Tuning a nanobody against a DUF1289 protein

An isoleucine on a short strand, offering both its side chain and its backbone to a partner, marks this site on a DUF1289 domain-containing protein from Burkholderiales. Every structure and binding outcome here comes from computation rather than experiment.

Target: MSDWGALVLQRLQGEIAALAPGEPVPTPCNSVCRIDPATGWCEGCLRTLDEIAAWRSLDGEARLAVWRELGGRAERPAGGGGPA

Starting nanobody, numbered sequentially: QVQLVESGGGLVQAGGSLRLACIASGRTDDLSEEAWFRQAPGKEREFVAAIWWGGGTTYYGESVKGRFTISRDNAKNTVYLQMNRLKPEDTAVYFCAALSYDYDDDGGREPEAFWGQGTQVTVSS

The predicted pose of the binder on its target:
Amino acid sequence: MSDWGALVLQRLQGEIAALAPGEPVPTPCNSVCRIDPATGWCEGCLRTLDEIAAWRSLDGEARLAVWRELGGRAERPAGGGGPA
Amino acid sequence: QVQLVESGGGLVQAGGSLRLACIASGRTDDLSEEAWFRQAPGKEREFVAAIWWGGGTTYYGESVKGRFTISRDNAKNTVYLQMNRLKPEDTAVYFCAALSYDYDDDGGREPEAFWGQGTQVTVSS
């Protein structure tokens, strides 16, 4: 299994980027719903628990905004253990 | 569909201990993980500890590792946070959180997340 951040970026650059206008925005969930102790986010999808709680009530634009935020997190994780 | 209620907060002197409880009710069958977060005034909410329902594996934030212990009483649907050697820096509102999957629905792979209302912990010097 590759890095979960890499999977998020792959989906963002592929299936999300290819969405037609009005097409349903798929969930970021990768069936790995564990809290990452380093970040406090979901390990598999990189969402905060607030974002998960809100997902069902978001419209398509808001869901896409969440996806864009995930892309940023995947490239530069908050509180990261790597060099700054 | 899941309600989380925290208790056990209060005022305690530095070096002291407190035990928080989080009671889950409602549709708890699909809960996969419960956690504690905290938020001090003017700061972002910070991960504290989590416990996996399946195997009971525990995880801790670096600032509390070695001092706090998370545990679960499955018979009571209650998760505890034992906080020892408390410091003024531990002062915050502590929130219980839970994640759940709907494993009964082939098309419903989006998890749910739930928050409690929070309980204040104040550590005086």

That isoleucine is target I35. The binder surrounds it with F37, F47 and L99, and hydrogen-bonds to its backbone through E33 in CDR1. From CDR3, Y101 and P111 cover the target loop around C29 and C33, A113 meets the helix bearing target L49 and I52, and E110 pairs with target R47.

The first trial combines E33D, L99M and R109Y, and the predicted verdict is a much weaker binder. No reliable pose emerges. Binder E33 and L99 both touch target I35 in the starting design, so the trouble may lie there, but no mutation can be singled out.

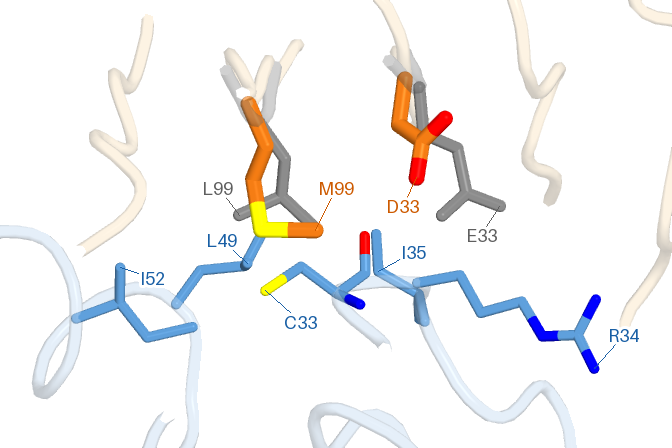
L99M and E33D near target I35 and I52, with old side chains gray, new ones orange and target residues blue. Dashes in these pictures mark polar contacts in a single prediction; the text goes by what most predictions agree on, which may be fewer bonds.

Together, E33D, Y101A and E112V sharply reduce predicted affinity. Alanine removes the ring lying against target C29, S31 and C33, and valine replaces an acid beside target R56. Either could hurt, though the complex is too uncertain to tell.

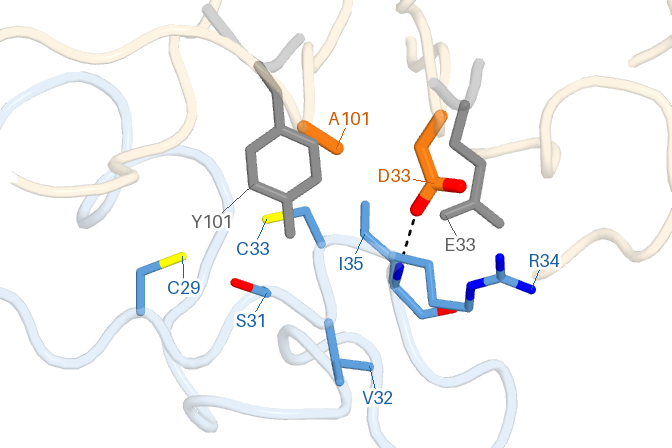
E33D and Y101A near target S31, C33 and I35.

Next is S32K alone, and the predicted call is reduced binding. The serine only grazes target C33 and the variant has no dependable placement, so the contacts leave this unexplained.

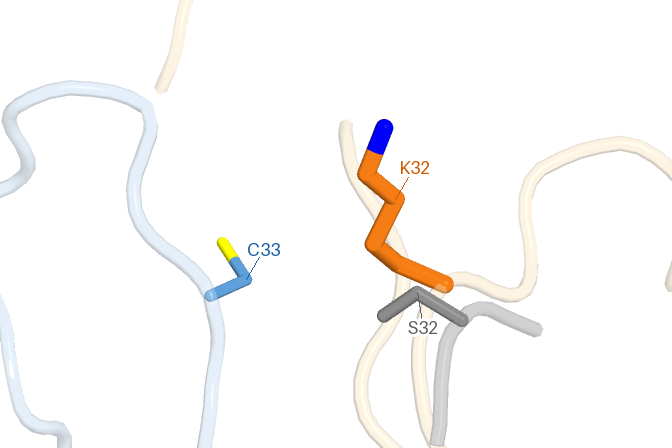
S32K beside target C33.

With G55D, Y59R and Y103R, the binder is predicted to hold more tightly, and it becomes the current lead. Y59 hydrogen-bonds to target R34; the arginine instead reaches the backbone of target I35 and forms a salt bridge with E43, still resting on P37. Those bonds may outweigh having a positive charge near target R34. The other mutations make no lasting contact, but their share is not separated.

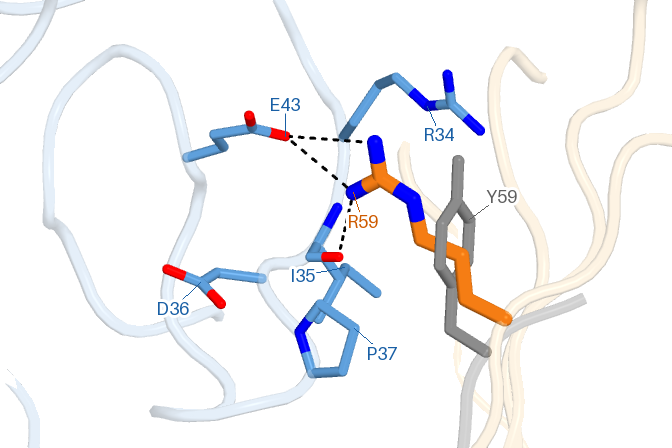
Y59R among target R34, I35, P37 and E43.

For S32E, E110S and A113D, the computed verdict is a badly impaired binder, with no trustworthy pose. Serine cannot reproduce the salt bridge from E110 to target R47, and aspartate would put charge against target L49 and I52. Both are plausible costs.

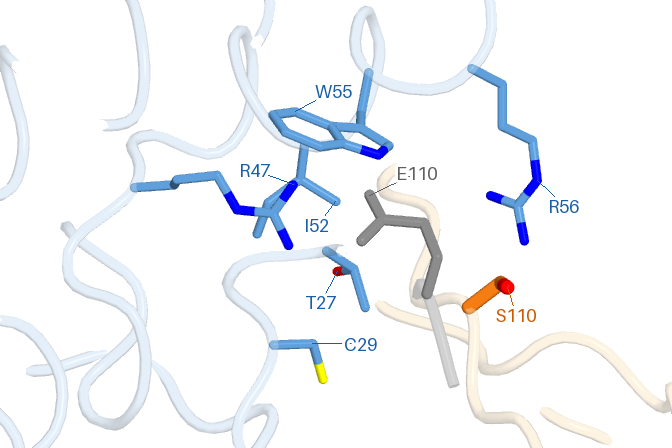
E110S, laid onto the earlier pose, near target T27, R47 and R56.

The set Y101L, P111S and E112S is roughly neutral for predicted affinity and is not kept. Leucine still lies against target S31 and C33. S111 trades proline's packing on target C29, C33 and I52 for a hydrogen bond to R47. Target R56 gains bonds from binder S112 and D102 while losing one from the E110 backbone, so gains and losses may cancel.

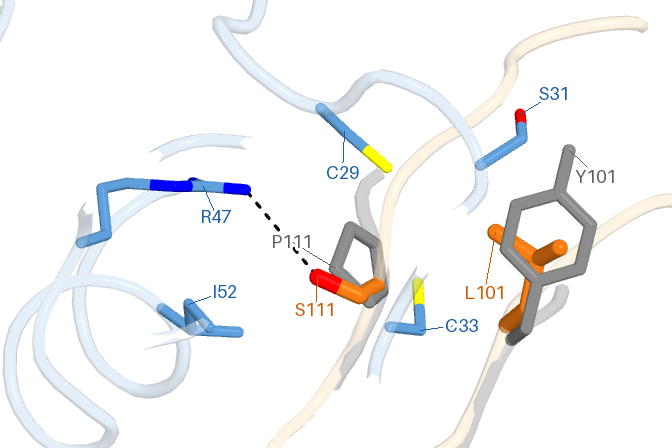
P111S and Y101L near target S31, C33, R47 and I52.

Taking E33D by itself, the predicted call is enhanced binding, and it joins the current lead. The shorter acid keeps the hydrogen bond to the target I35 backbone and now nestles against I35 as well as R34, suggesting a closer fit. Binder R59 loses its salt bridge to target E43, which therefore looks dispensable. The earlier failures containing E33D probably reflect its companions or the different background.

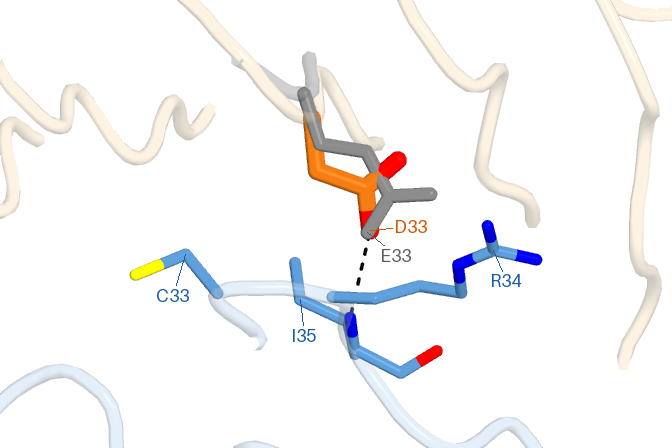
E33D beside target R34 and I35.

With Y101P, the modelled binder holds less tightly. Proline keeps contact with target C33 but gives up C29 and S31, including the S31 hydrogen bond. It probably covers too little of this loop, and may constrain CDR3 too.

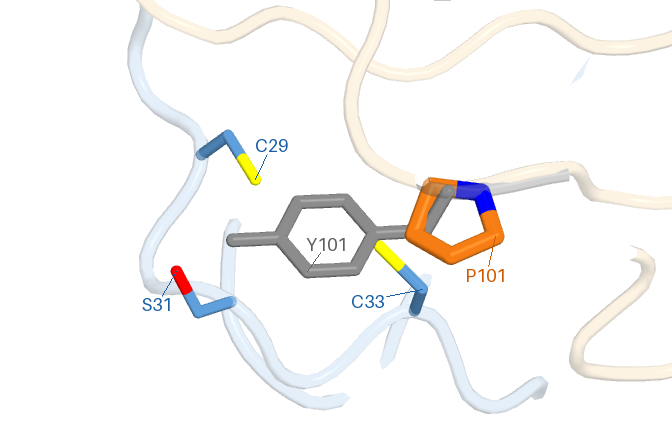
Y101P against target C29, S31 and C33.

For D33E, W52P and A113V, the predicted verdict is a far poorer binder. The reversion undoes the closer fit on target I35, and proline removes the tryptophan lying against target R34, a favorable way to cover an arginine. Valine keeps alanine's partners, though contacts with target T27, S31 and G40 loosen elsewhere. The blame may be shared.

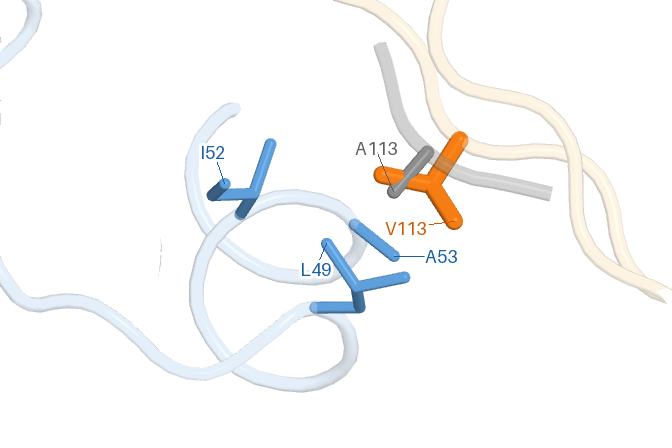
A113V against target L49, I52 and A53.

Combining D33R, L99V and E110L greatly reduces expected affinity and leaves no credible pose. Acids beside target R34 and R47 give way to a positive charge and a hydrocarbon, which likely spoils the charge match.

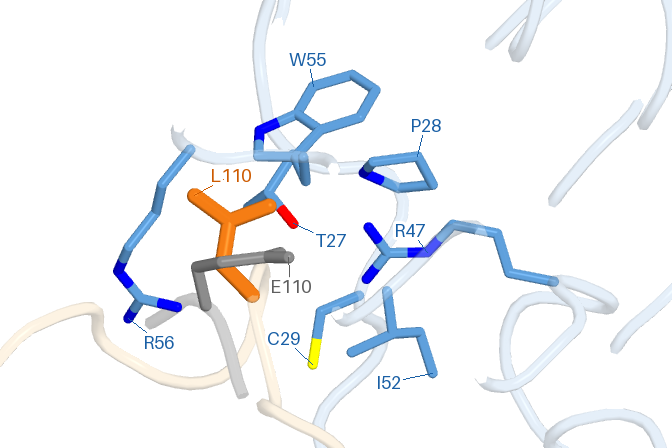
E110L, laid onto the earlier pose, near target R47, W55 and R56.

On P111S alone, the predicted call is weaker binding. Serine only brushes target C29, C33 and I52, where proline sits snugly, and neighboring binder E110 loses its hold on target R56. Proline seems both to fill space and to shape the loop; the accompanying mutations may have compensated earlier.

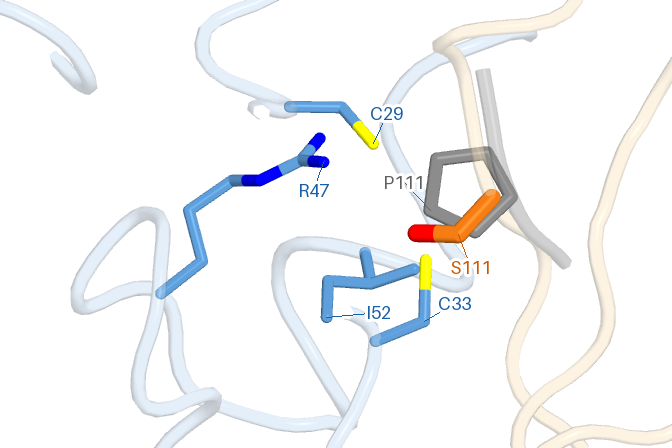
P111S among target C29, C33, R47 and I52.

With D33S, the binder is predicted to bind far less tightly. Serine loses the hydrogen bond to the target I35 backbone and the packing on R34, and binder R59 loses the same interactions. The aspartate apparently helps organize this whole patch.

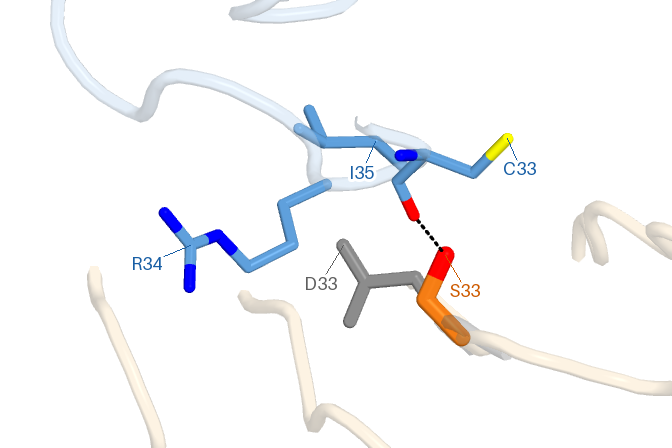
D33S beside target C33, R34 and I35.

For S32K, E34M and Y101L, the computed verdict is an improved binder, and all three enter the current lead. Lysine packs against target C33 where serine bonded to its backbone. Leucine covers target S31 and C33 without tyrosine's hydrogen bond or C29 contact. Binder M34 makes no persistent contact, so any effect is presumably indirect. S32K alone hurt the starting design, so either context matters or its partners carry it.

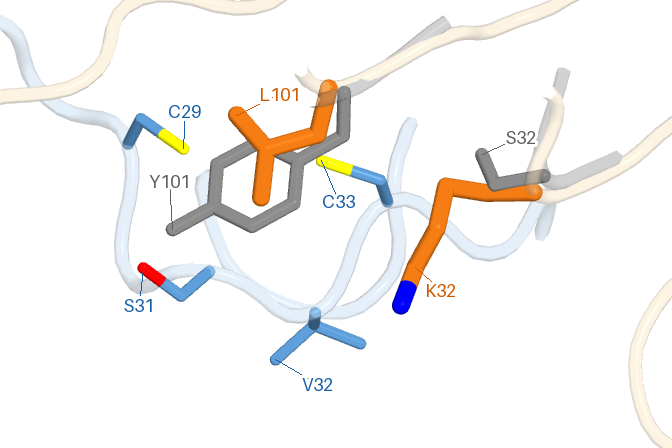
Y101L and S32K near target C29, S31 and C33.

The E110D mutation reduces predicted affinity. Aspartate retains the contacts with target T27, R47 and W55, but the packing and backbone hydrogen bond to R56 disappear. Charge alone seems insufficient: this position appears to need glutamate's reach.

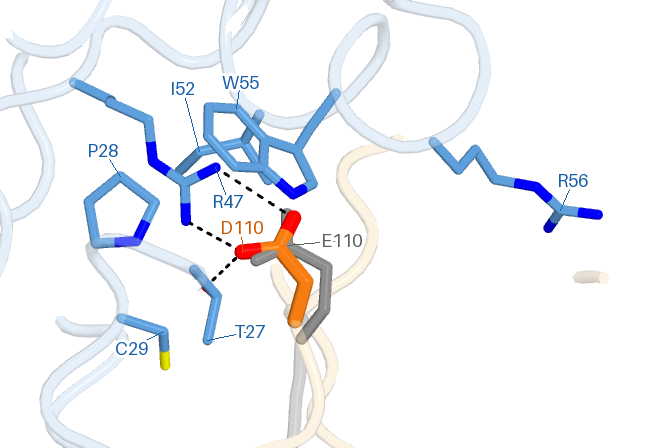
E110D among target T27, R47, W55 and R56.

Turning to L101A, the predicted call is reduced binding. Alanine no longer reaches target S31 or C33, and binder L99 slips off target L49. A new backbone hydrogen bond between binder G107 and target T27 apparently cannot compensate.

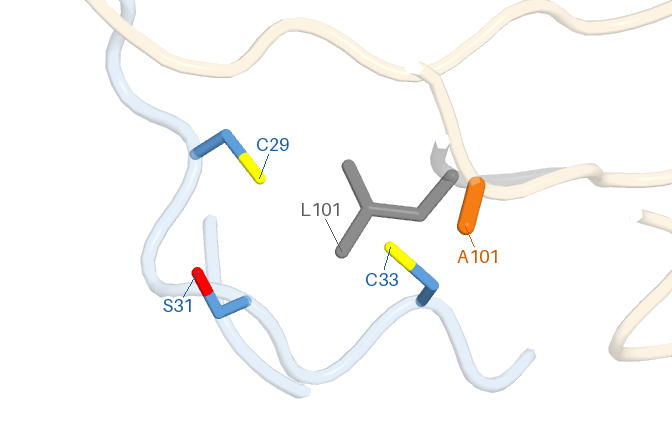
L101A near target S31 and C33.

With T57V, L99A and L101V, modelled binding is much looser. L99 spans target C33, I35, L49 and I52, whereas alanine merely skims C33, as does V101. Binder position 57 stays marginal. Lost hydrophobic bulk at 99 and 101 is the likely cause.

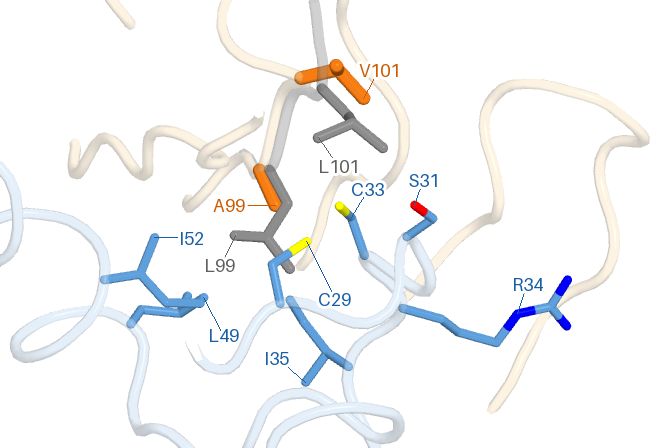
L99A and L101V near target C33, I35, L49 and I52.

For L101D, G108N and E110R, the predicted verdict is a severely impaired binder. Arginine forfeits the bonds to target T27 and R47 and brings like charge close to R56. D101 keeps only target C33, N108 makes no stable contact, and binder P111 leaves target C33 and I52. Repulsion may be displacing the loop.

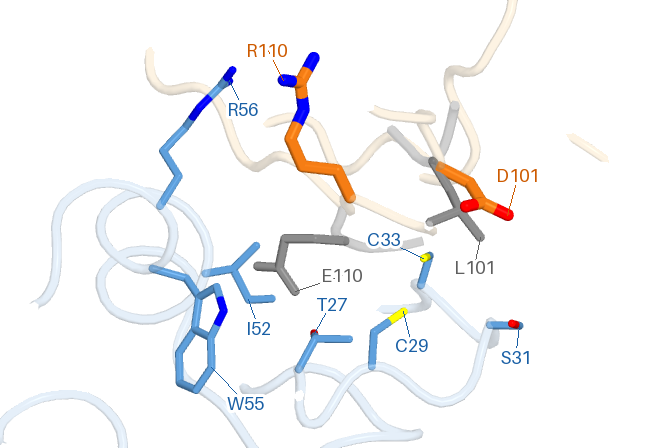
E110R and L101D near target T27, C33 and R56.

Together, A35G, A97P and L99Y strongly reduce computed affinity. Tyrosine reaches target C42 but abandons I35, with which glycine also loses a faint contact. P97 settles against target L49, while binder P111 loses target C33. Uncovering I35 may be the cost, though glycine and proline could also disturb the nanobody's fold.

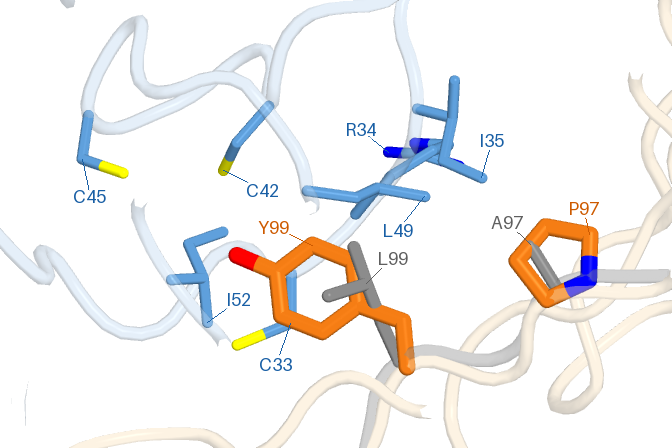
L99Y and A97P near target I35, C42 and L49.

On D33Q, L99T and R109F, the predicted call is greatly reduced binding, with no convincing pose. Binder R109 is peripheral in the current lead, so suspicion falls on neutralizing D33 and placing a smaller, polar residue against the hydrophobic patch around target I35.

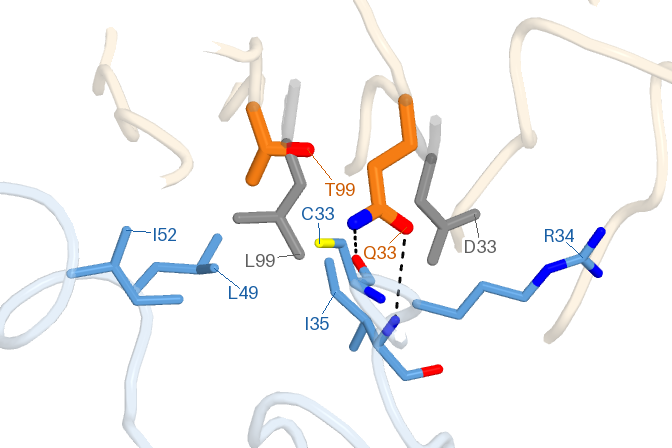
D33Q and L99T near target R34, I35 and I52.

The best design overall carries S32K, E33D, E34M, G55D, Y59R, Y101L and Y103R. It is predicted to bind far better than the start, with moderate confidence in its modelled interface.

Its sequence: QVQLVESGGGLVQAGGSLRLACIASGRTDDLKDMAWFRQAPGKEREFVAAIWWGDGTTRYGESVKGRFTISRDNAKNTVYLQMNRLKPEDTAVYFCAALSLDRDDDGGREPEAFWGQGTQVTVSS

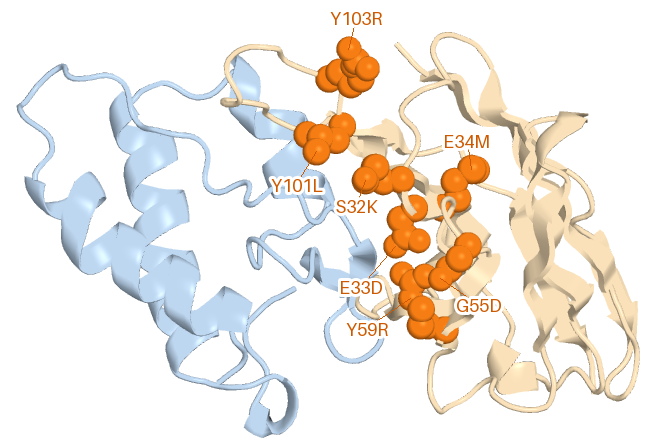
The final complex, target pale blue and binder pale orange, with side chains that differ from the start as orange spheres.

Along the target's R34 and I35 strand, the predictions favor aspartate at binder position 33, over glutamate and well over serine, supported by W52 and R59, neither of which is tested alone. Beside target R47 and R56 they favor the longer acid, E110, followed by proline at 111. Between these polar anchors they favor leucine at binder 99 for the hydrophobic patch, although every replacement there comes with other mutations, and leucine or tyrosine at 101 to cover target S31 and C33. Binder A113 and the unvaried framework residues F37, R45, F47 and W115 complete the interface. The predictions argue against neutralizing or reversing either acid, stripping bulk from 99 or 101, and giving up the proline at 111.